An arginine projects from a helix at a binding site otherwise built almost entirely of loops, offering a positive charge among tyrosines and small hydrophobic side chains. The site belongs to the target, a DUF2237 domain-containing protein from Acinetobacter, and the binder was a helical miniprotein of 64 residues. All structures and binding outcomes described here came from computation, not from measurement.

Target sequence: MSYHPDPELNRLNVLGGALASCCFDPITGYYRDGFCHTGYADVGLHTVCAQMTSEFLSFSQRVGNDLTTPLPEVGFAGLQPGDFWCICVTRWVEAYQHQVAPPVKIHACHESVLQFVELETLMEYAV

Starting binder sequence: NFEENRKLAVDVGKDIAISPEEMEFFFDKLKEIGLYDYFLRKMGEAAGDREKMKKVIRQFIDLL

In the starting model, the binder's second helix laid Glu22 against the target's Val43, Phe25 against Tyr40 and Ala41, and Lys29 against Tyr30. Leu35, in its third helix, rested on the target's Val74. The binder's last residues, Ile61, Asp62, Leu63 and Leu64, made backbone hydrogen bonds to the target's His46 and Arg32, and Asp62 formed a salt bridge with that helical arginine, Arg91.

Each mutant was compared with the parent, meaning the best design up to that point. Replacements were always made in the binder.

## Leu35 and Leu64

The first mutant had tyrosine in place of Leu35 and phenylalanine in place of Leu64, and computed binding went down sharply. In the parent, Leu35 packed on the target's Val74, while Leu64, at the very end of the chain, packed on the target's Tyr30 and hydrogen-bonded through its backbone to Arg32. The mutant could not be placed on the target with confidence. Rigid aromatic rings may have been too bulky where leucines had fitted, but either replacement could have been responsible.

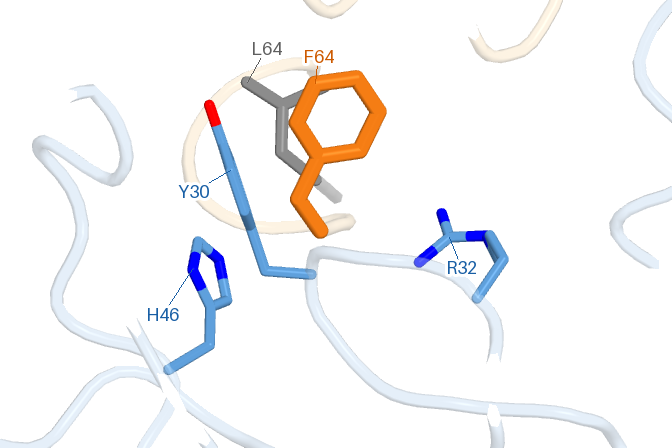
Phenylalanine in place of Leu64 near the target's Tyr30, Arg32 and His46, with the old side chain gray, the new one orange and target residues blue. In every panel, a dashed line is a polar contact in that particular model; the discussion ignores those that don't recur across predictions.

## Arg58

Glutamine in place of Arg58 left computed binding about where it was. Both side chains, on the fourth helix, only grazed the target's Arg91. Removing a positive charge near an arginine might seem helpful, but the two were probably too loosely associated for it to matter. The parent was kept.

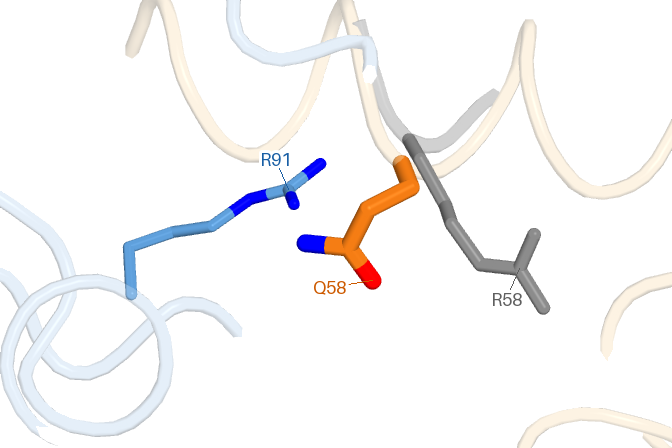
Glutamine in place of Arg58, with the target's Arg91.

## Gly34

With glutamate in place of Gly34, the predicted effect was neutral. This glycine, in the loop between the second and third helices, had brushed the target's Val74, and glutamate made no lasting contact. The loop appeared to tolerate a charged side chain without gaining from it, and the replacement was not retained.

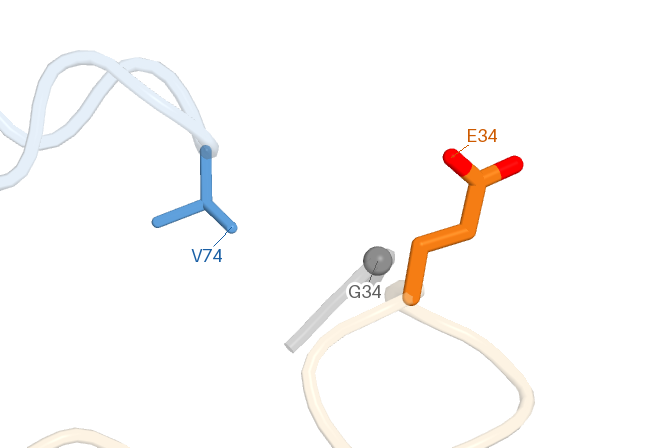
Glutamate in place of Gly34, with the target's Val74.

## Ile61

Leucine in place of Ile61 had a negative predicted effect. Both residues packed on the target's Val43 and made a backbone hydrogen bond to His46, so the contacts did not explain the loss. The two are isomers that branch at different carbons, and isoleucine's shape may simply have fitted better.

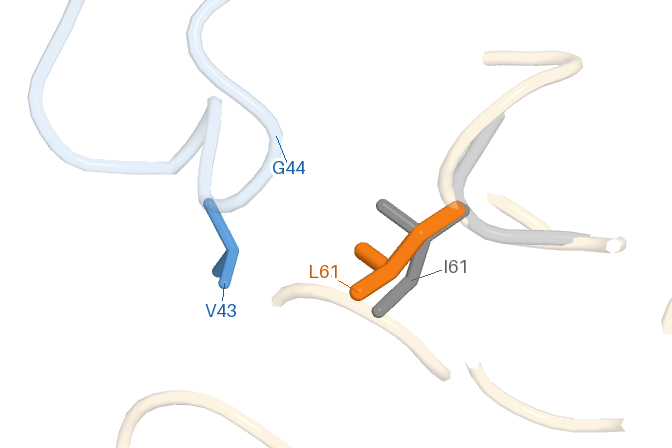
Leucine in place of Ile61, beside the target's Val43 and Gly44.

## Ile33

Computed binding went up with arginine in place of Ile33. At the end of the second helix, isoleucine had only just reached the target's Val74. Arginine hydrogen-bonded to the backbone of the target's Tyr30 and packed on Arg32, although this brought like charges close together. Arginines can stack despite their charge, and the longer, more flexible side chain probably suited this loop better than a short, branched one. This mutant became the parent.

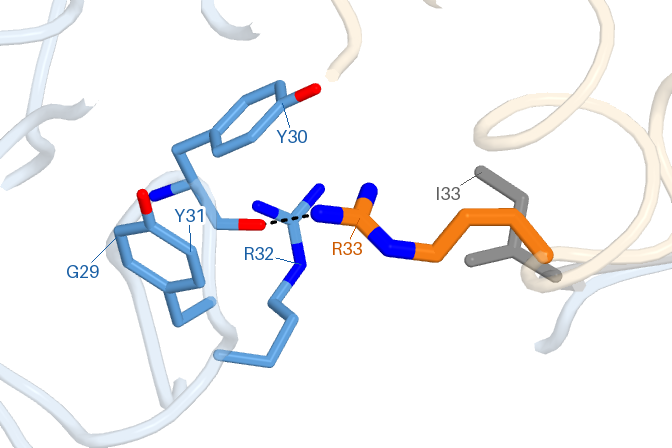
Arginine in place of Ile33, along the target's Gly29, Tyr30, Tyr31 and Arg32.

## Leu63 and Leu64

The next mutant carried valine in place of both Leu63 and Leu64, and the predicted effect was strongly negative. The backbone hydrogen bonds to the target's Arg32 survived, but position 63 no longer packed on Phe76, nor position 64 on Tyr30. Elsewhere, the binder's Lys29 lost its hydrogen bond to the Tyr30 backbone, and its Tyr38 came away from the target's Leu71. Valine is a carbon shorter than leucine, so hydrophobic character without sufficient reach was apparently not enough at one or both positions.

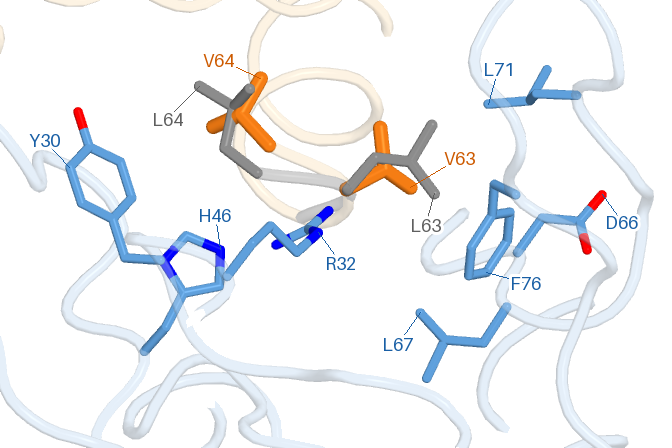
Valines in place of Leu63 and Leu64, among the target's Tyr30, Arg32, His46, Asp66, Leu67, Leu71 and Phe76.

## Arg41

Lysine in place of Arg41 made no real difference to computed binding. Neither residue, on the third helix, held a contact with the target, and the charge was unchanged. Arg41 stayed.

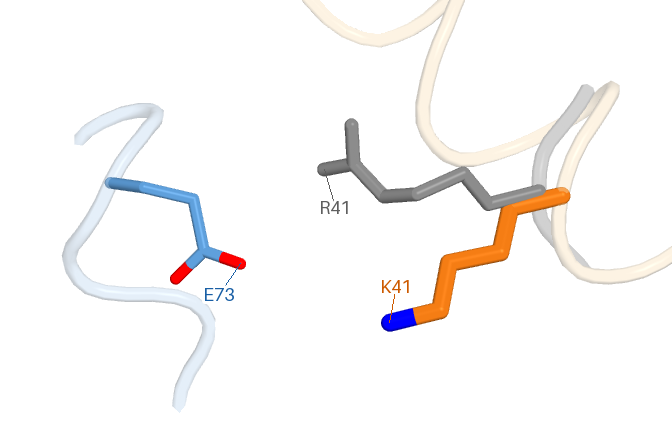
Lysine in place of Arg41, with the target's Glu73.

## Phe25 and Leu64

Tyrosine in place of Phe25, together with methionine in place of Leu64, sent computed binding far down. The new tyrosine kept the target's Ala41 but traded Tyr40 for Pro5. Methionine reproduced leucine's packing on Tyr30 and its backbone bond to Arg32, yet the binder's Lys29 again lost its hydrogen bond. The added hydroxyl may have shifted the second helix, or the flexible methionine may have held the chain end less firmly; this mutant could not distinguish the two.

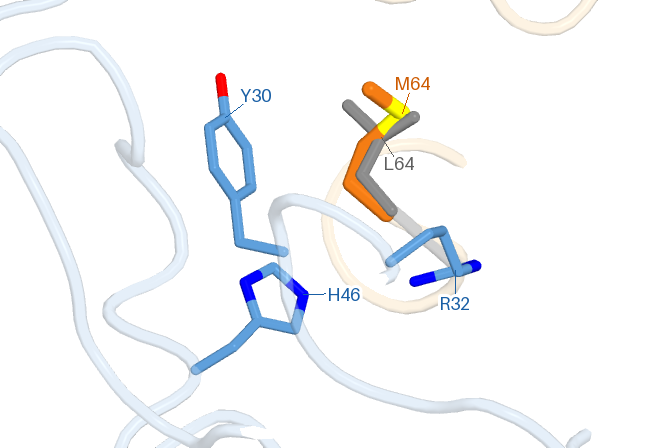
Methionine in place of Leu64, near the target's Tyr30, Arg32 and His46.

## Tyr38 and Phe60

For arginine in place of Tyr38 and histidine in place of Phe60, the predicted effect was positive. The contacts offered no clear reason. Tyr38 had packed on the target's Leu71, which arginine only skimmed; position 60 had no stable target contact before or after; and the binder's Asp62 lost its backbone hydrogen bond to His46. A positive charge in the neighborhood of the target's Glu73 might have helped, as might a change in the binder's own packing, but neither replacement was tested alone. Both went into the new parent, in which Leu63 packed on the target's Leu71.

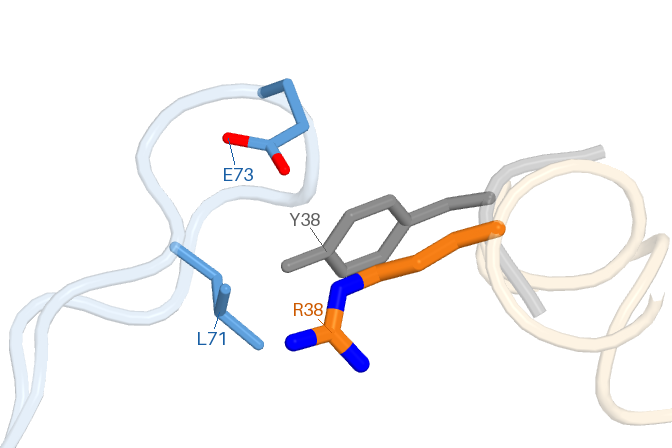
Arginine in place of Tyr38, with the target's Leu71 and Glu73.

## Leu63 and Leu64 again

Computed binding went down steeply with methionine in place of Leu63 and tyrosine in place of Leu64. The leucines had packed on the target's Leu71 and Tyr30, respectively, while their backbones bonded to Arg32. The mutant had no reliable binding pose. Since valines had also fared poorly, the end of the chain seemed sensitive to shape, with larger side chains no remedy.

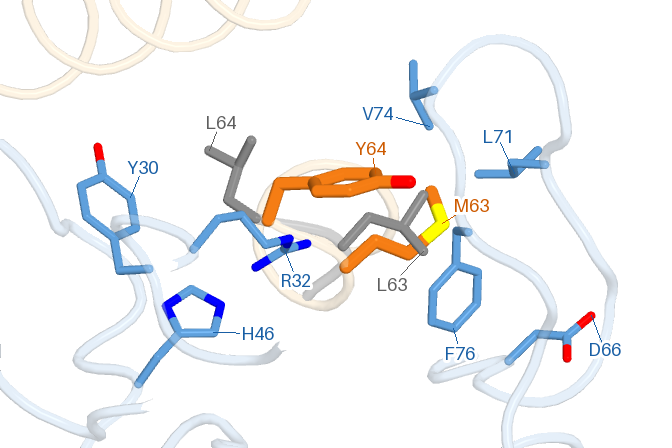
Methionine in place of Leu63 and tyrosine in place of Leu64, among the target's Tyr30, Arg32, His46, Asp66, Leu71, Val74 and Phe76.

## Asp62 and Leu63

Tryptophan in place of Asp62, combined with isoleucine in place of Leu63, had a large negative predicted effect. Asp62 had packed on the target's Asn65 and Arg91 and paired with the latter's charge, and Leu63 had rested on Leu71. No dependable pose emerged for the mutant. Tryptophan is bulky and cannot form a salt bridge, which made it a plausible cause, although isoleucine's different branching could also have contributed.

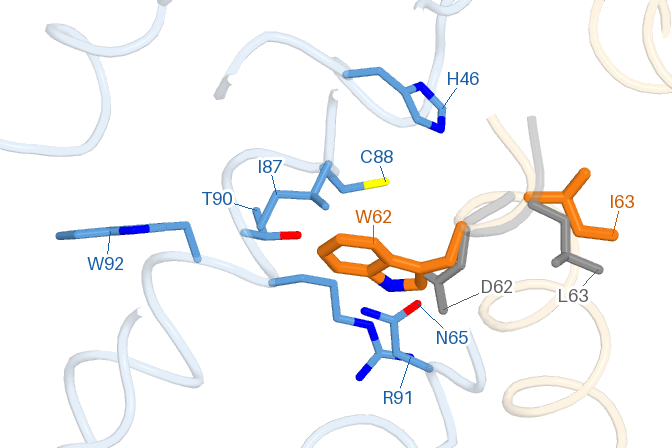
Tryptophan in place of Asp62 and isoleucine in place of Leu63, laid onto the parent's pose with the target's His46, Asn65, Ile87, Cys88, Thr90, Arg91 and Trp92.

## Arg38 and Leu64

With histidine in place of Arg38 and alanine in place of Leu64, computed binding went down a long way. Position 38 exchanged a marginal contact with the target's Leu71 for an equally faint one with Glu73. Alanine kept the backbone bond to Arg32 but no longer packed on Tyr30, which was the more conspicuous loss. The binder's Asp62 regained its backbone bond to His46, evidently without making up the difference.

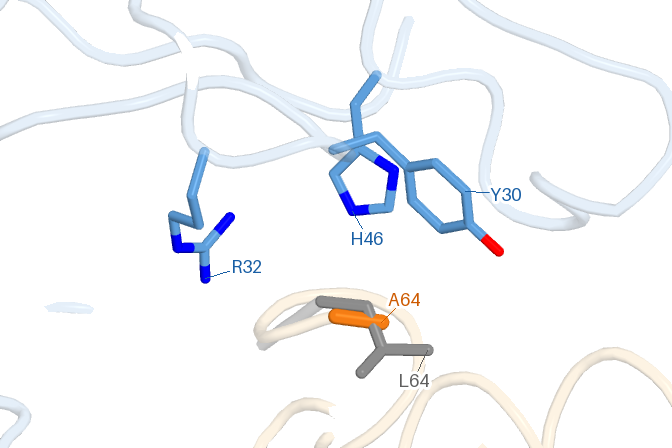
Alanine in place of Leu64, near the target's Tyr30, Arg32 and His46.

## Phe26 and Asp62

The predicted effect of valine in place of Phe26 and methionine in place of Asp62 was heavily negative. The mutant's position on the target was too uncertain for contacts to be read. Phe26 had made only glancing contact with the target's Val43, though it may have supported the binder's fold. Methionine, like tryptophan before it, removed the charge that had paired with the target's Arg91.

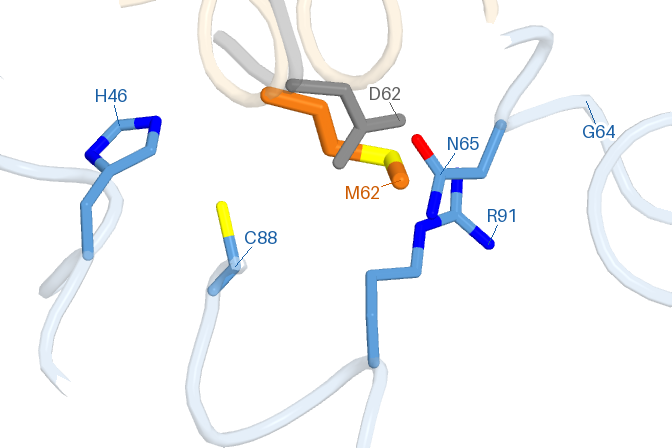
Methionine in place of Asp62, laid onto the parent's pose with the target's His46, Gly64, Asn65, Cys88 and Arg91.

## Arg38 and Leu64 again

Tyrosine in place of Arg38, with alanine in place of Leu64, also took computed binding down sharply. The parent's light touch on the target's Leu71 and its packing on Tyr30 gave way to a model with no trustworthy pose. Earlier parents had bound in a defined pose with Tyr38, so suspicion fell mainly on the alanine shared by this mutant and the one with histidine at 38.

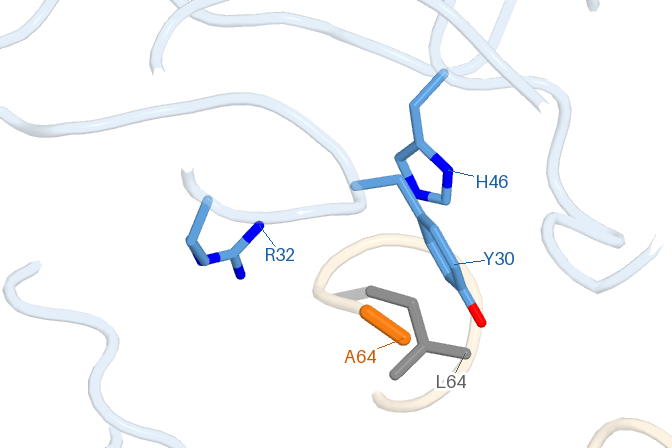
Alanine in place of Leu64 in the mutant carrying Tyr38, with the target's Tyr30, Arg32 and His46.

## Glu22 and Arg58

A mutant with leucine in place of Glu22 and glycine in place of Arg58 showed essentially unchanged computed binding. Leucine kept glutamate's packing on the target's Val43 and added Tyr40, while glycine, like arginine, remained on the fringe of Arg91. The binder's Arg38 also settled onto the target's Leu71. The extra packing may have been worth little, or it may have been offset by glycine's tendency to loosen helices. Neither replacement was carried forward.

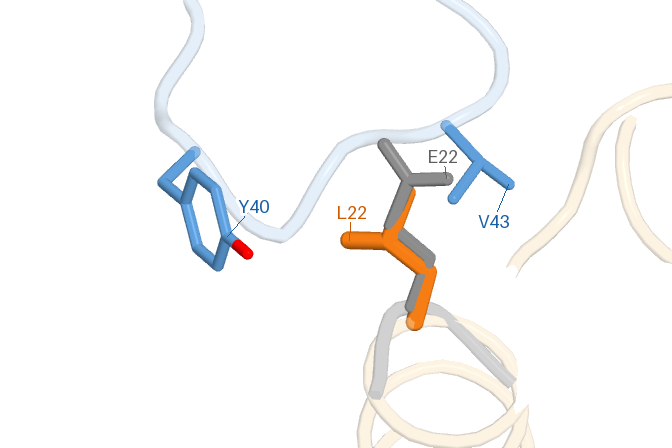
Leucine in place of Glu22, beside the target's Tyr40 and Val43.

## Lys29

Valine in place of Lys29 was enough on its own to bring computed binding far down. Lysine had both packed on the target's Tyr30 and hydrogen-bonded to its backbone; valine kept only the packing. Exposed backbone carbonyls in a loop welcome a donor such as lysine's amino group, so the missing bond was a likely cause. It had also vanished in two earlier mutants with large predicted losses, though here valine's poorer fit to a helix may have added to the cost.

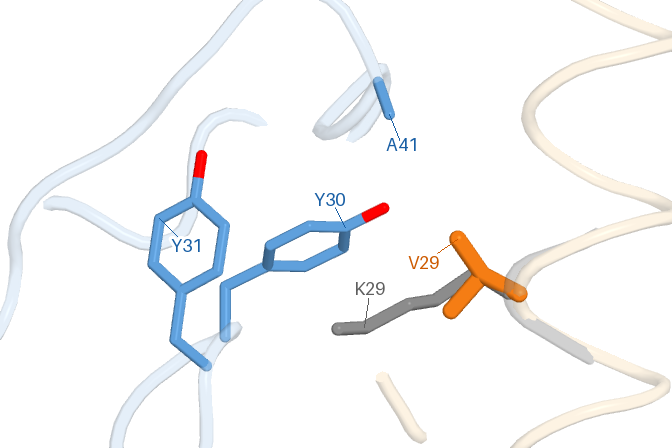
Valine in place of Lys29, near the target's Tyr30, Tyr31 and Ala41.

## Asp62

Glutamine in place of Asp62 had a strongly negative predicted effect. It packed on the target's Asn65, Leu67, Ile87 and Cys88, hydrogen-bonded to the Cys88 backbone and restored the backbone bond to His46, but the salt bridge to Arg91 was gone. The binder's Arg58 now lay close to the like charge of Arg91, its Lys29 lost the bond to Tyr30, and its Ile61 left Val43. This single replacement suggested that the small, negatively charged aspartate helped position the whole binder, a role that new local contacts could not fill.

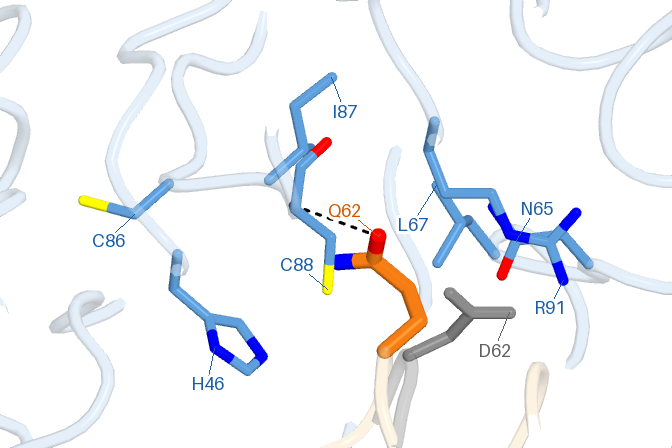
Glutamine in place of Asp62, among the target's His46, Asn65, Leu67, Cys86, Ile87, Cys88 and Arg91.

## Arg33

Computed binding held roughly level with methionine in place of Arg33. Methionine gave up the hydrogen bond to the target's Tyr30 backbone and only brushed Arg32 and Val74, but it also removed the clash of like charges with Arg32. Meanwhile the binder's Glu21 gained a hydrogen bond to the target's Tyr40. These changes may have balanced out. Arginine's bond was therefore not indispensable, and its earlier advantage over isoleucine may have owed something to the long, flexible shape it shares with methionine. Arg33 was kept.

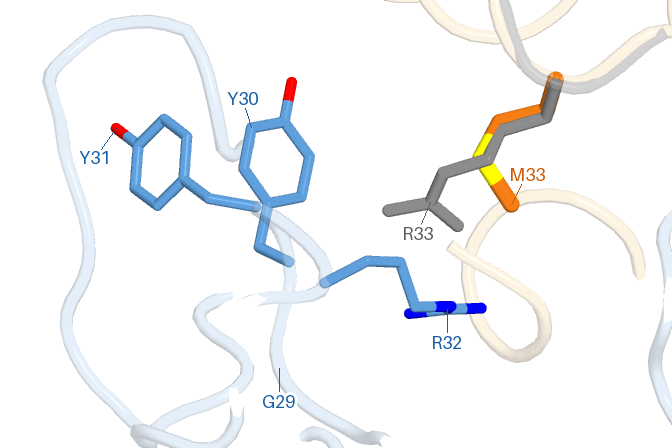
Methionine in place of Arg33, along the target's Gly29, Tyr30, Tyr31 and Arg32.

## Leu63

Arginine in place of Leu63 made computed binding go down. The backbone bond to the target's Arg32 and the packing on Leu71 both remained, so the contacts alone did not account for it. One possibility is that a charged group was costly to accommodate beside the target's hydrophobic Leu71 and Phe76. The parent stood.

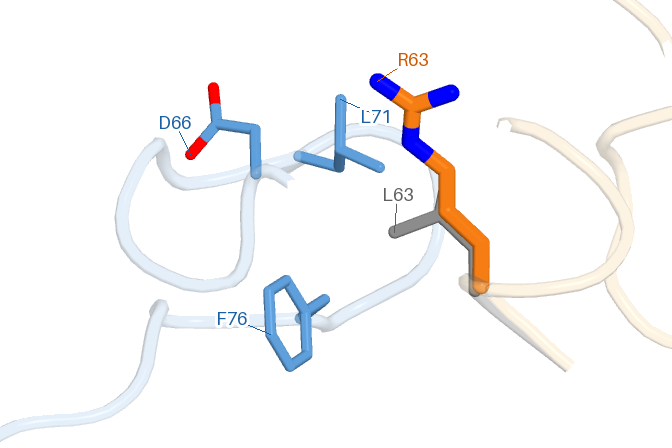
Arginine in place of Leu63, near the target's Asp66, Leu71 and Phe76.

## The best design

The best design overall carried arginine in place of Ile33, arginine in place of Tyr38 and histidine in place of Phe60. Its computed binding was far above that of the starting design, and its interface was predicted with confidence, including packing of the binder's Gln59 on the target's Gly64.

Final binder sequence: NFEENRKLAVDVGKDIAISPEEMEFFFDKLKERGLYDRFLRKMGEAAGDREKMKKVIRQHIDLL

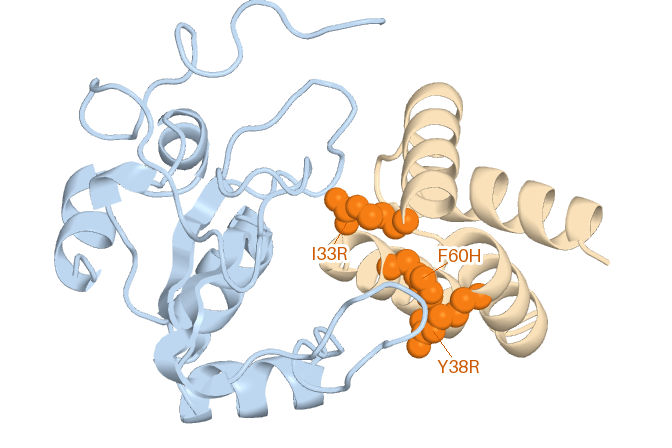
The whole final complex, with the target pale blue, the binder pale orange and the side chains that differ from the start as orange spheres.

## What the target wants

The predictions favored a binder anchored by its last four residues and by its second helix. They called for aspartate at 62, facing the target's Arg91, and lysine at 29, bonding to the target's Tyr30 backbone. Isoleucine was preferred at 61, against Val43, and leucine at 63, near Leu71 and Phe76. Leucine also appeared important at 64, on Tyr30: every mutant that changed it had much weaker computed binding, although each carried a second replacement. The binder's Phe25 and Leu35 supplied further hydrophobic packing, but were never tested alone.

Position 33 did well with a long, flexible side chain, either arginine or methionine, and Arg38 and His60 were favored as a pair. Positions 22, 34, 41 and 58 tolerated the replacements tried without predicted gain. The predictions argued against neutralizing Asp62, shortening Lys29, placing a positive charge at 63, or reshaping the hydrophobic side chains at the end of the chain, even where the replacement looked conservative.